Target, DUF669 domain-containing protein: MLNLNNAAVSEAPTQTRTLIPNGTVCRAIIVVKMGDTEIPEFGNGMWFKKSANTSAKWMELEFTVVGGEYDKRKFWHRLFVDGDKKLSSGISQAKEIGLSTLRSIIESANNINPSDMSEDAMQRRNISGVNDLSGMEICAKVGIEKGTNGYEDKNKLIAAVTPNQKDFVPSGQAPMAQAPAAQPQQAAQSTSGVEPSWAKR

Starting minibinder: SEAVAREIIAQAAESPDPQDQYYAGTYLLNSGNPALPSLFDDPAIRETVRSIAGRLEDRPELAESIREVLERLR

Computed backbone of the complex, before any changes:
């Protein structure tokens, strides 16, 4: 076998991790990752993780980019639904913010204008549980979270983009921020096989 | 509602905990929040939000996006 003691010491990896550029808007499909904690208010199943040291609880969302230059790329995001800090009402601040994020995701997935308060829109915002998010396709604005303490930079969700916003990318179009990779994917925009069941339980 | 949004912003502005700025930043970027347009008419709120973005320097993806929202809603 080869004696490697005379081989040059390898330098730091020369391969750079390719990240989706900060501010990129793309279509992405959600999977809610299995956790270890059930919160019945948010539906049946173990969809949440919890802090050992605080009351923080979150679900881990996996996003897979659909179409465009970054097709099939994955990134992850923690959506918090509990934490130690309370609003004056006694409600967890993290919960209020997490519910606001969930609303944005639903509105992006279902093409609901956030200002639309019609009975139909209000009903279409409802889900039976957080596992209903799995399979939803949204318009996602992606960012780069800078690493600290030796951790690498990584992509995260900045926001779910809703139809009222100028940078909203409807299903079946190339991401606007990356310009000209034309992808004629109307067949790929078929979310008909994965319909949210949140209006029916 | 607007009252809840004002409270989240105020708590983040006073808090020494970076997590509170991160939570407020996330909230501010949920552009589906119907309280945000009228809330940002208040110059004091816009200045407070700008201060929160400045405290998120180790989270530039949030800080930059918050500044974009402030410019869009002027």
């Amino acid at each position: 076998m080869l004696n490697l003691n005379n081989a040059a010491v390898s330098e730091a990896p020369t391969q750079t991790r390719t990240l989706i550029p900060n501010g990129t808007v793309c279509r992405a499909i959600i999977v809610v990752k299995m956790g270890d904690t059930e919160i019945p208010e948010f539906g049946n199943g173990m969809w949440f993780k919890k802090s050992a040291n605080t009351s923080a609880k979150w679900m881990e969302l996996e996003f897979t980019v659909v179409g465009g230059e970054y097709d099939k790329r994955k990134f992850w995001h923690r959506l918090f639904v509990d934490g130690d800090k309370k609003l004056s009402s006694g409600i967890s601040q993290a919960k209020e913010i997490g519910l606001s994020t969930l609303r944005s995701i639903i509105e992006s997935a279902n093409n609901i204008n956030p200002s639309d308060m019609s009975e139909d829109a209000m009903q279409r915002r409802n889900i039976s549980g957080v596992n209903d998010l799995s399979g939803m396709e949204i318009c996602a604005k992606v960012g780069i979270e800078k690493g600290t303490n030796g951790y690498e930079d990584k992509n995260k969700l900045i926001a779910a983009v809703t139809p009222n916003q100028k940078d909203f990318v409807p299903s079946g179009q190339a991401p606007m921020a990356q310009a000209p990779a034309a992808q004629p994917q109307q067949a790929a925009q078929s979310t008909s096989g994965v319909e949210p069941s949140w209006a029916k339980r | 509602s607007e009252a809840v949004a004002r409270e989240i912003i105020a708590q983040a502005a006073e808090s020494p905990d970076p997590q509170d700025q991160y939570y407020a930043g996330t909230y501010l970027l949920n552009s589906g929040n119907p309280a945000l347009p009228s809330l940002f008419d208040d110059p004091a709120i816009r200045e407070t939000v700008r201060s929160i973005a400045g405290r998120l320097e180790d989270r530039p993806e949030l800080a930059e996006s918050i500044r974009e929202v402030l410019e869009r809603l002027r």

Every structure and binding outcome here is a computed prediction, not a measurement.

The first design combined E7->A and D58->N. Binder E7, in helix 1, lay against target L87 and S88 and hydrogen-bonded to the serine's backbone and side chain, while D58 grazed target K146. All told, the variant was predicted to bind more weakly. It could not be placed reliably on the target, so the loss of E7's hydrogen bonds was only a possible cause.

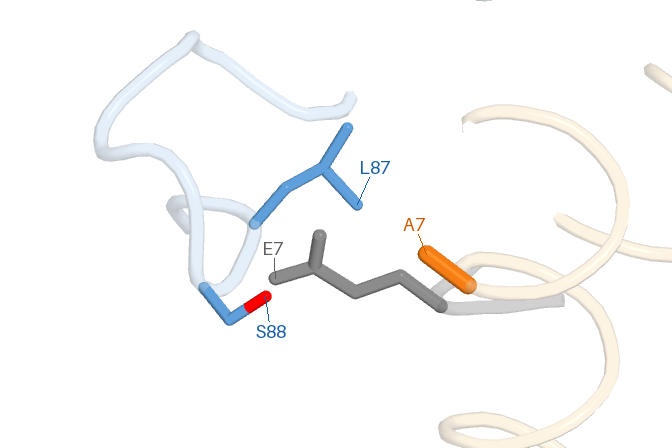
E7->A beside target L87 and S88, with the old side chain gray, the new one orange and target residues blue. Dashes in these pictures mark polar contacts in a single prediction; the description keeps to bonds found in a majority of the models.

Next came N30->S in helix 2 and R59->H in a loop. N30 had hydrogen-bonded to target S100 and T101, and R59 had formed a salt bridge with target E145. The predicted effect was weaker binding. Serine reached only S100, histidine made no lasting contact, and the binder shifted; either lost interaction could have mattered.

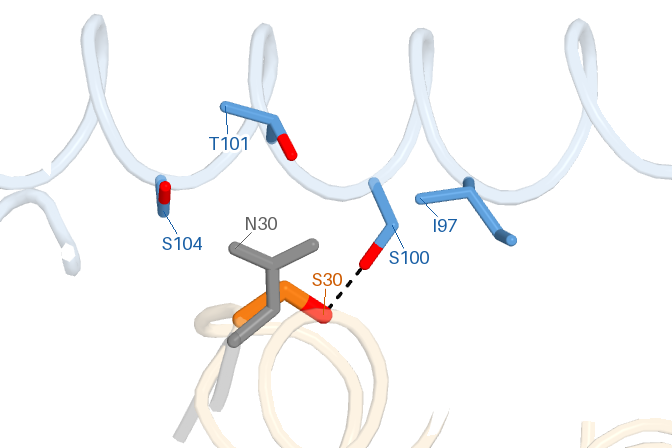
N30->S with target I97, S100, T101 and S104.

E61->D shortened a helix 5 side chain that had rested on target G143, I144, E145 and I158. With it, the modelled binder held the target more firmly, and this design became the running best. D61 made a backbone hydrogen bond to target K156, and the binder moved, bringing its Y27 onto target E96 and its E64 onto I158. The gain may have come from this repositioning.

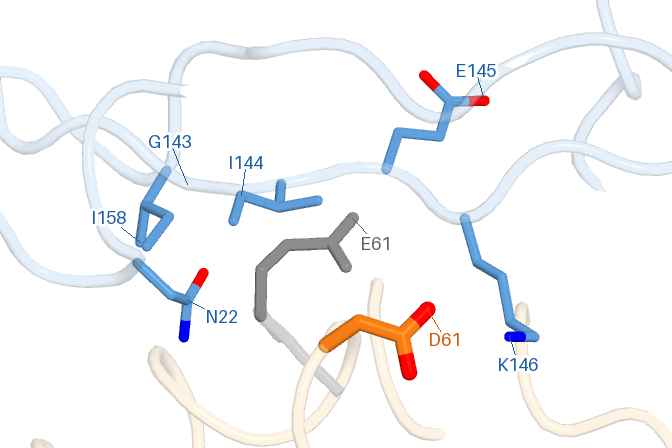
E61->D with target N22, G143, I144, E145, K146 and I158.

Q11->Y and Y27->R replaced a glutamine hydrogen-bonded to target Q93 and a tyrosine lying across target E96, I97 and S100. Applied to the running best, the pair strongly disfavored predicted binding. No trustworthy arrangement emerged to show which substitution was responsible.

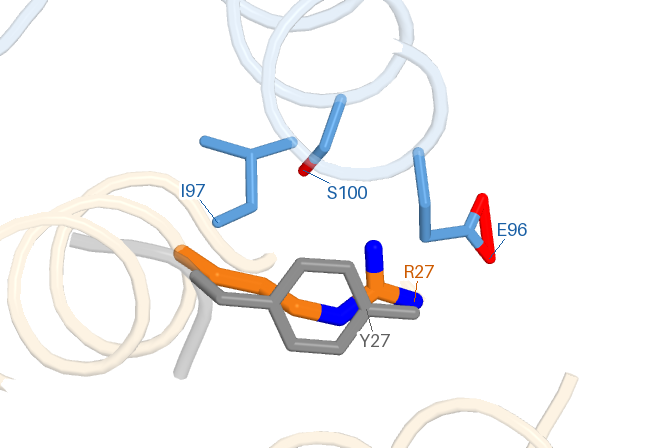
Y27->R with target E96, I97 and S100.

Q11->R changed the same partner of target Q93, alongside Y23->I, whose ring had touched target I97. Overall, this variant was computed to bind more weakly. R11 still bonded to Q93 and added a bond to the target's K86 backbone, while I23 kept I97, so the contacts did not explain the decline.

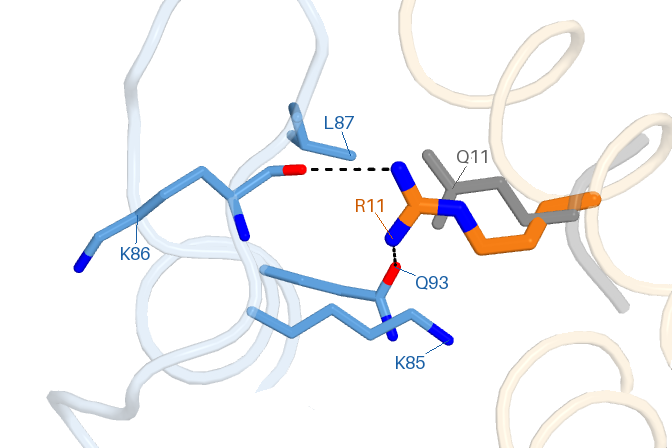
Q11->R with target K85, K86, L87 and Q93.

R59->A and D61->Y altered an arginine now only brushing target K146 and the aspartate bonded to target K156. The expected effect was that binding got weaker. Y61 settled on target N22, G23 and I158, and the binder moved, taking its Y27 off target E96 and its E64 off I158. Accommodating the bulky ring may have undone the earlier repositioning.

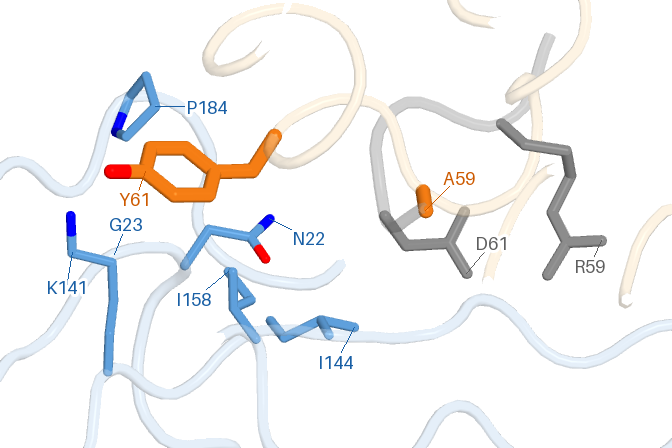
D61->Y and R59->A, with the old binder overlaid on the new pose, near target N22, G23, K141, I144, I158 and P184.

E7->D trimmed one methylene from the glutamate holding target L87 and S88. With it, the binder was predicted to hold the target far less firmly. D7 kept those contacts, but hydrogen bonds from binder Y27 to target E96 and binder D61 to target K156 disappeared. Reaching the loop with a shorter side chain perhaps strained the fit elsewhere.

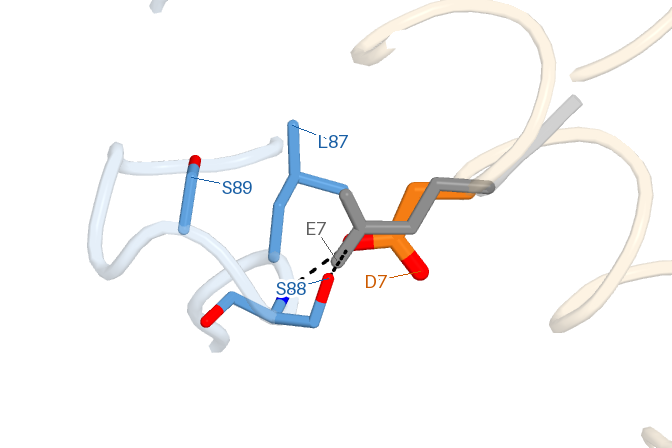
E7->D with target L87, S88 and S89.

Another design paired Q11->N, at the hydrogen bond to target Q93, with L29->N, where leucine had skimmed target A159. Applied to the running best, they strongly favored computed binding, and both were carried forward. N11 retained Q93 and also leaned on target K85, while N29 stayed marginal, near target A159 and Q165. A compact amide may have suited position 11, though neither substitution was tested alone.

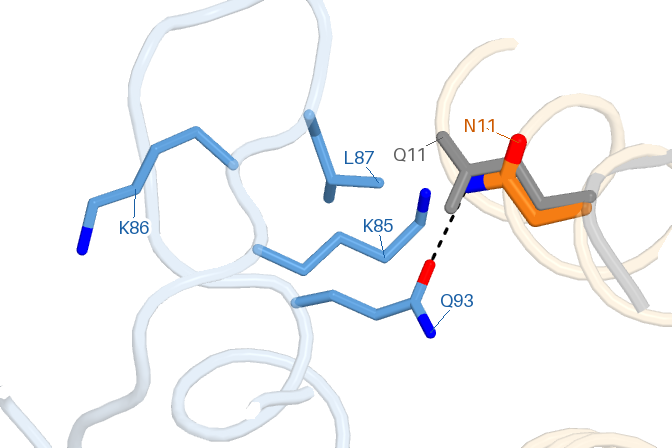
Q11->N with target K85, K86, L87 and Q93.

D17->L and Y27->N removed a loop aspartate salt-bridged to target R201 and the ring covering target E96, I97 and S100. All told, the variant was predicted to bind far more weakly. Its placement was too uncertain to read contacts, but losing either the charge pair or the broad aromatic surface could have been costly.

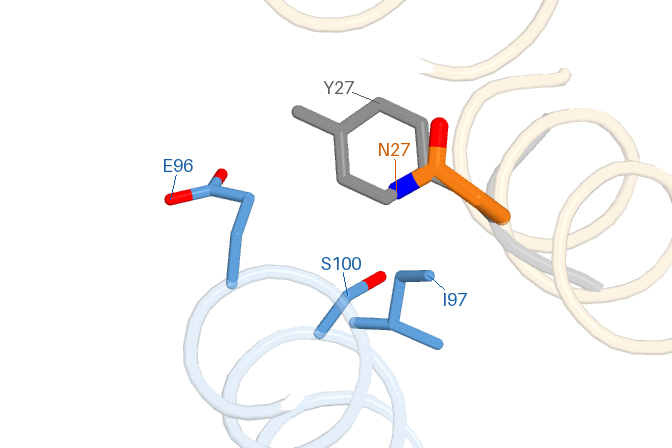
Y27->N with target E96, I97 and S100.

E7->K reversed the charge beside target S88, and E64->M replaced a glutamate that touched target G23 and I158 and formed a salt bridge with target K141. The computed result was much weaker binding. K7 retained only target L87, and M64 lay on target N22, G23 and I158 without the salt bridge. Nonpolar contact apparently could not replace what the carboxylates supplied.

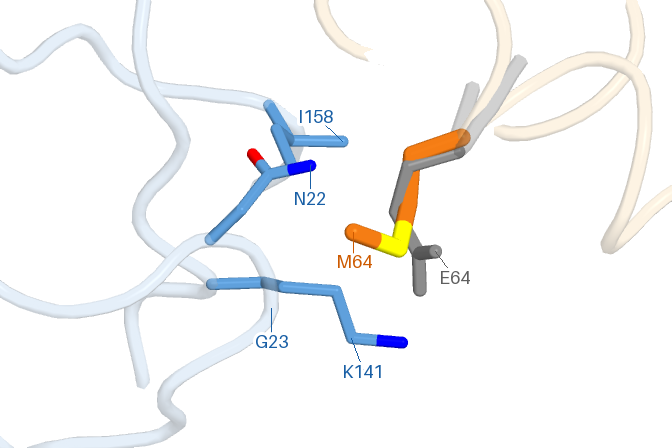
E64->M with target N22, G23, K141 and I158.

Q19->E changed a residue with no stable partner, and Y27->F removed the hydroxyl from the ring on target E96, I97 and S100. With both, the modelled binder held the target about as firmly, and the running best stood. F27 kept those neighbors, and E19 just reached target P196 and S197. The ring seemed to matter more than its hydroxyl.

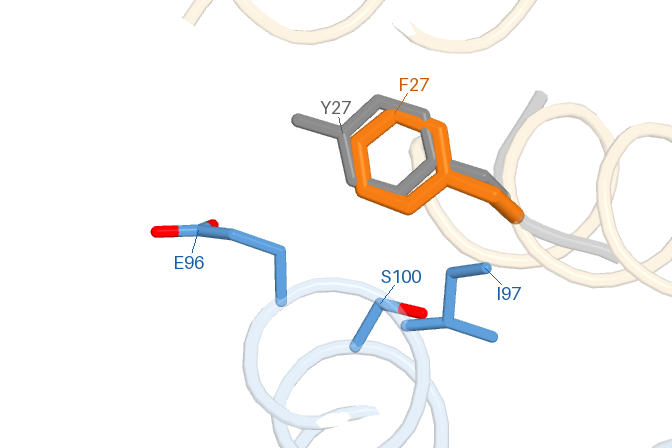
Y27->F with target E96, I97 and S100.

D61->E restored the original glutamate where aspartate now rested on target K146. Applied to the running best, it was roughly neutral for predicted binding and was not kept. E61 touched both K146 and target I144. Aspartate's earlier advantage therefore seemed to depend on the surrounding sequence.

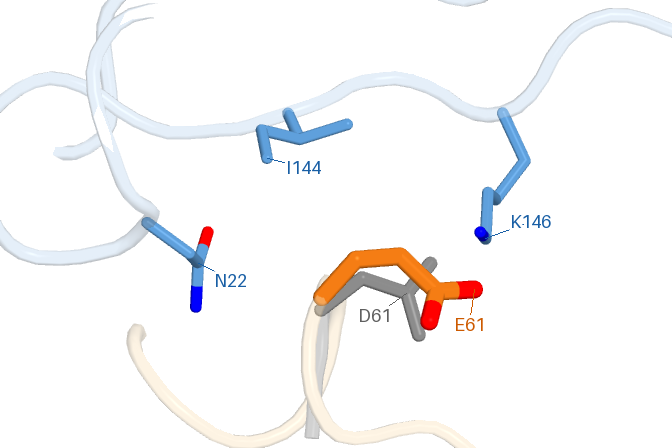
D61->E with target N22, I144 and K146.

N11->L was tried with Y27->F; N11 had engaged target K85 and Q93, and Y27 target E96, I97 and S100. Altogether, the variant was computed to bind more weakly. Leucine, unable to hydrogen-bond through its side chain, only grazed target L87 and Q93, and F27 lost E96 as the binder shifted. Since phenylalanine had been tolerated before, the missing amide was the likelier cause.

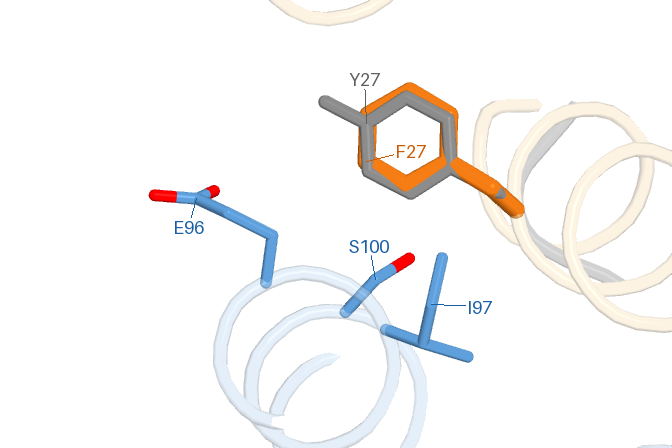
Y27->F beside target E96, I97 and S100.

T26->Q and S31->L changed two lightly engaged helix 2 residues, T26 near target I97, T101 and I158, and S31 near target R103, P114 and N164. The predicted effect was stronger binding, and both joined the running best. Q26 hydrogen-bonded to the I158 backbone, L31 found no consistent partner, and binder P34 met target S115. Glutamine's longer reach plausibly helped, although its share was not isolated.

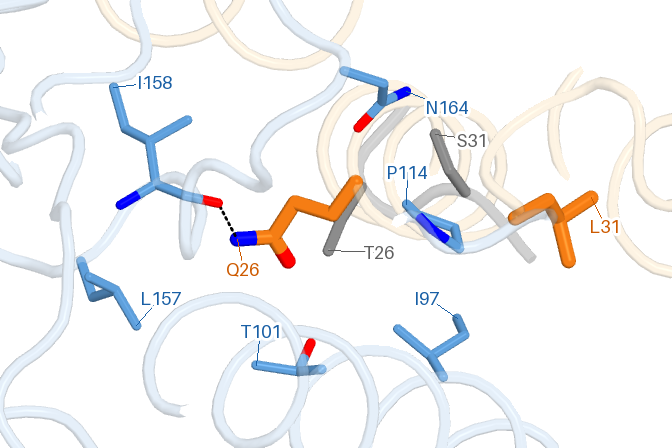
T26->Q and S31->L with target I97, T101, P114, L157, I158 and N164.

Y27->E and D61->N replaced the ring on target E96, I97 and S100 and the aspartate against target K146. With these, the binder was expected to hold the target far less firmly. No dependable structure resulted, but trading an aromatic ring for a negative charge beside E96 was a plausible cause.

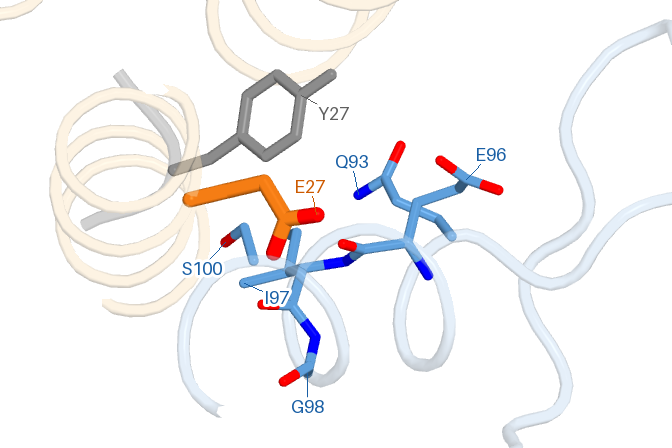
Y27->E, overlaid on the earlier design's pose, with target Q93, E96, I97, G98 and S100.

E7->D and N29->D put aspartates in place of the glutamate on target L87 and S88 and the asparagine skimming target A159 and Q165. Applied to the running best, they strongly disfavored modelled binding. D7 kept its hydrogen bonds but no longer nestled against S88, and D29 brushed only A159. The earlier result for E7->D alone suggested that shortening was again costly.

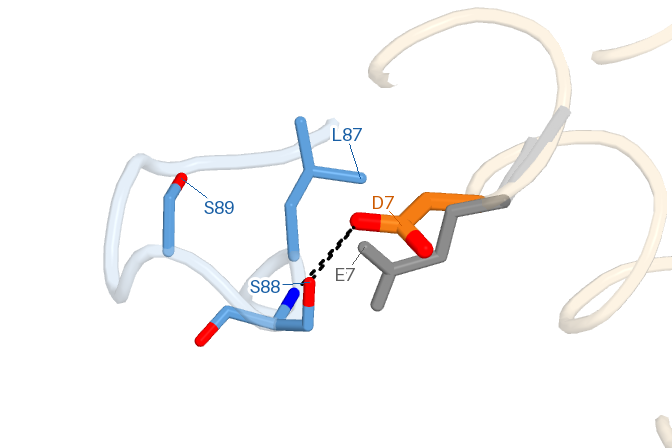
E7->D beside target L87, S88 and S89.

The best design overall carried Q11->N, T26->Q, L29->N, S31->L and E61->D. Its interface was modelled with confidence, and it was predicted to bind far better than the start.

Its sequence: SEAVAREIIANAAESPDPQDQYYAGQYLNNLGNPALPSLFDDPAIRETVRSIAGRLEDRPDLAESIREVLERLR

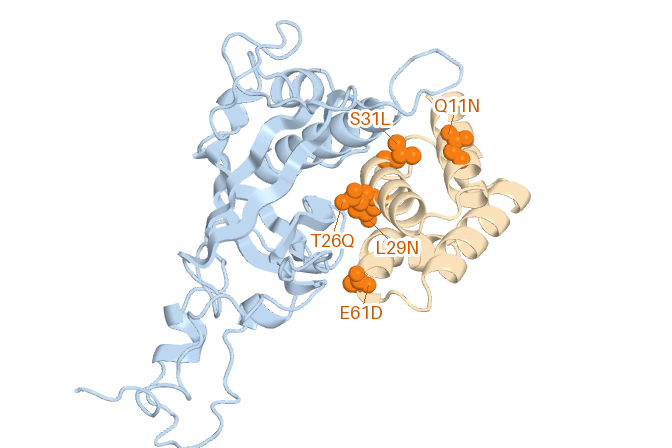
The whole final complex, target pale blue and binder pale orange, with side chains that differ from the start as orange spheres.

In binder helix 1, the predictions favored a full-length glutamate at position 7 for the target's L87–S88 loop and a small amide at 11 for target K85 and Q93. In helix 2, they favored an aromatic ring at 27 across target E96, I97 and S100, with glutamine at 26 reaching the target's I158 backbone and asparagine at 30 bonding to target S100, T101 and S104. In helix 5, they favored glutamate at 64 against target K141 and accepted either acidic residue at 61.

The clearest thing to avoid was aspartate at binder position 7. Designs also fared worse with alanine or lysine there, tyrosine, arginine or leucine at 11, a nonaromatic residue at 27, serine at 30, tyrosine or asparagine at 61, or methionine at 64. Each of these came with a second substitution, so those warnings were less certain.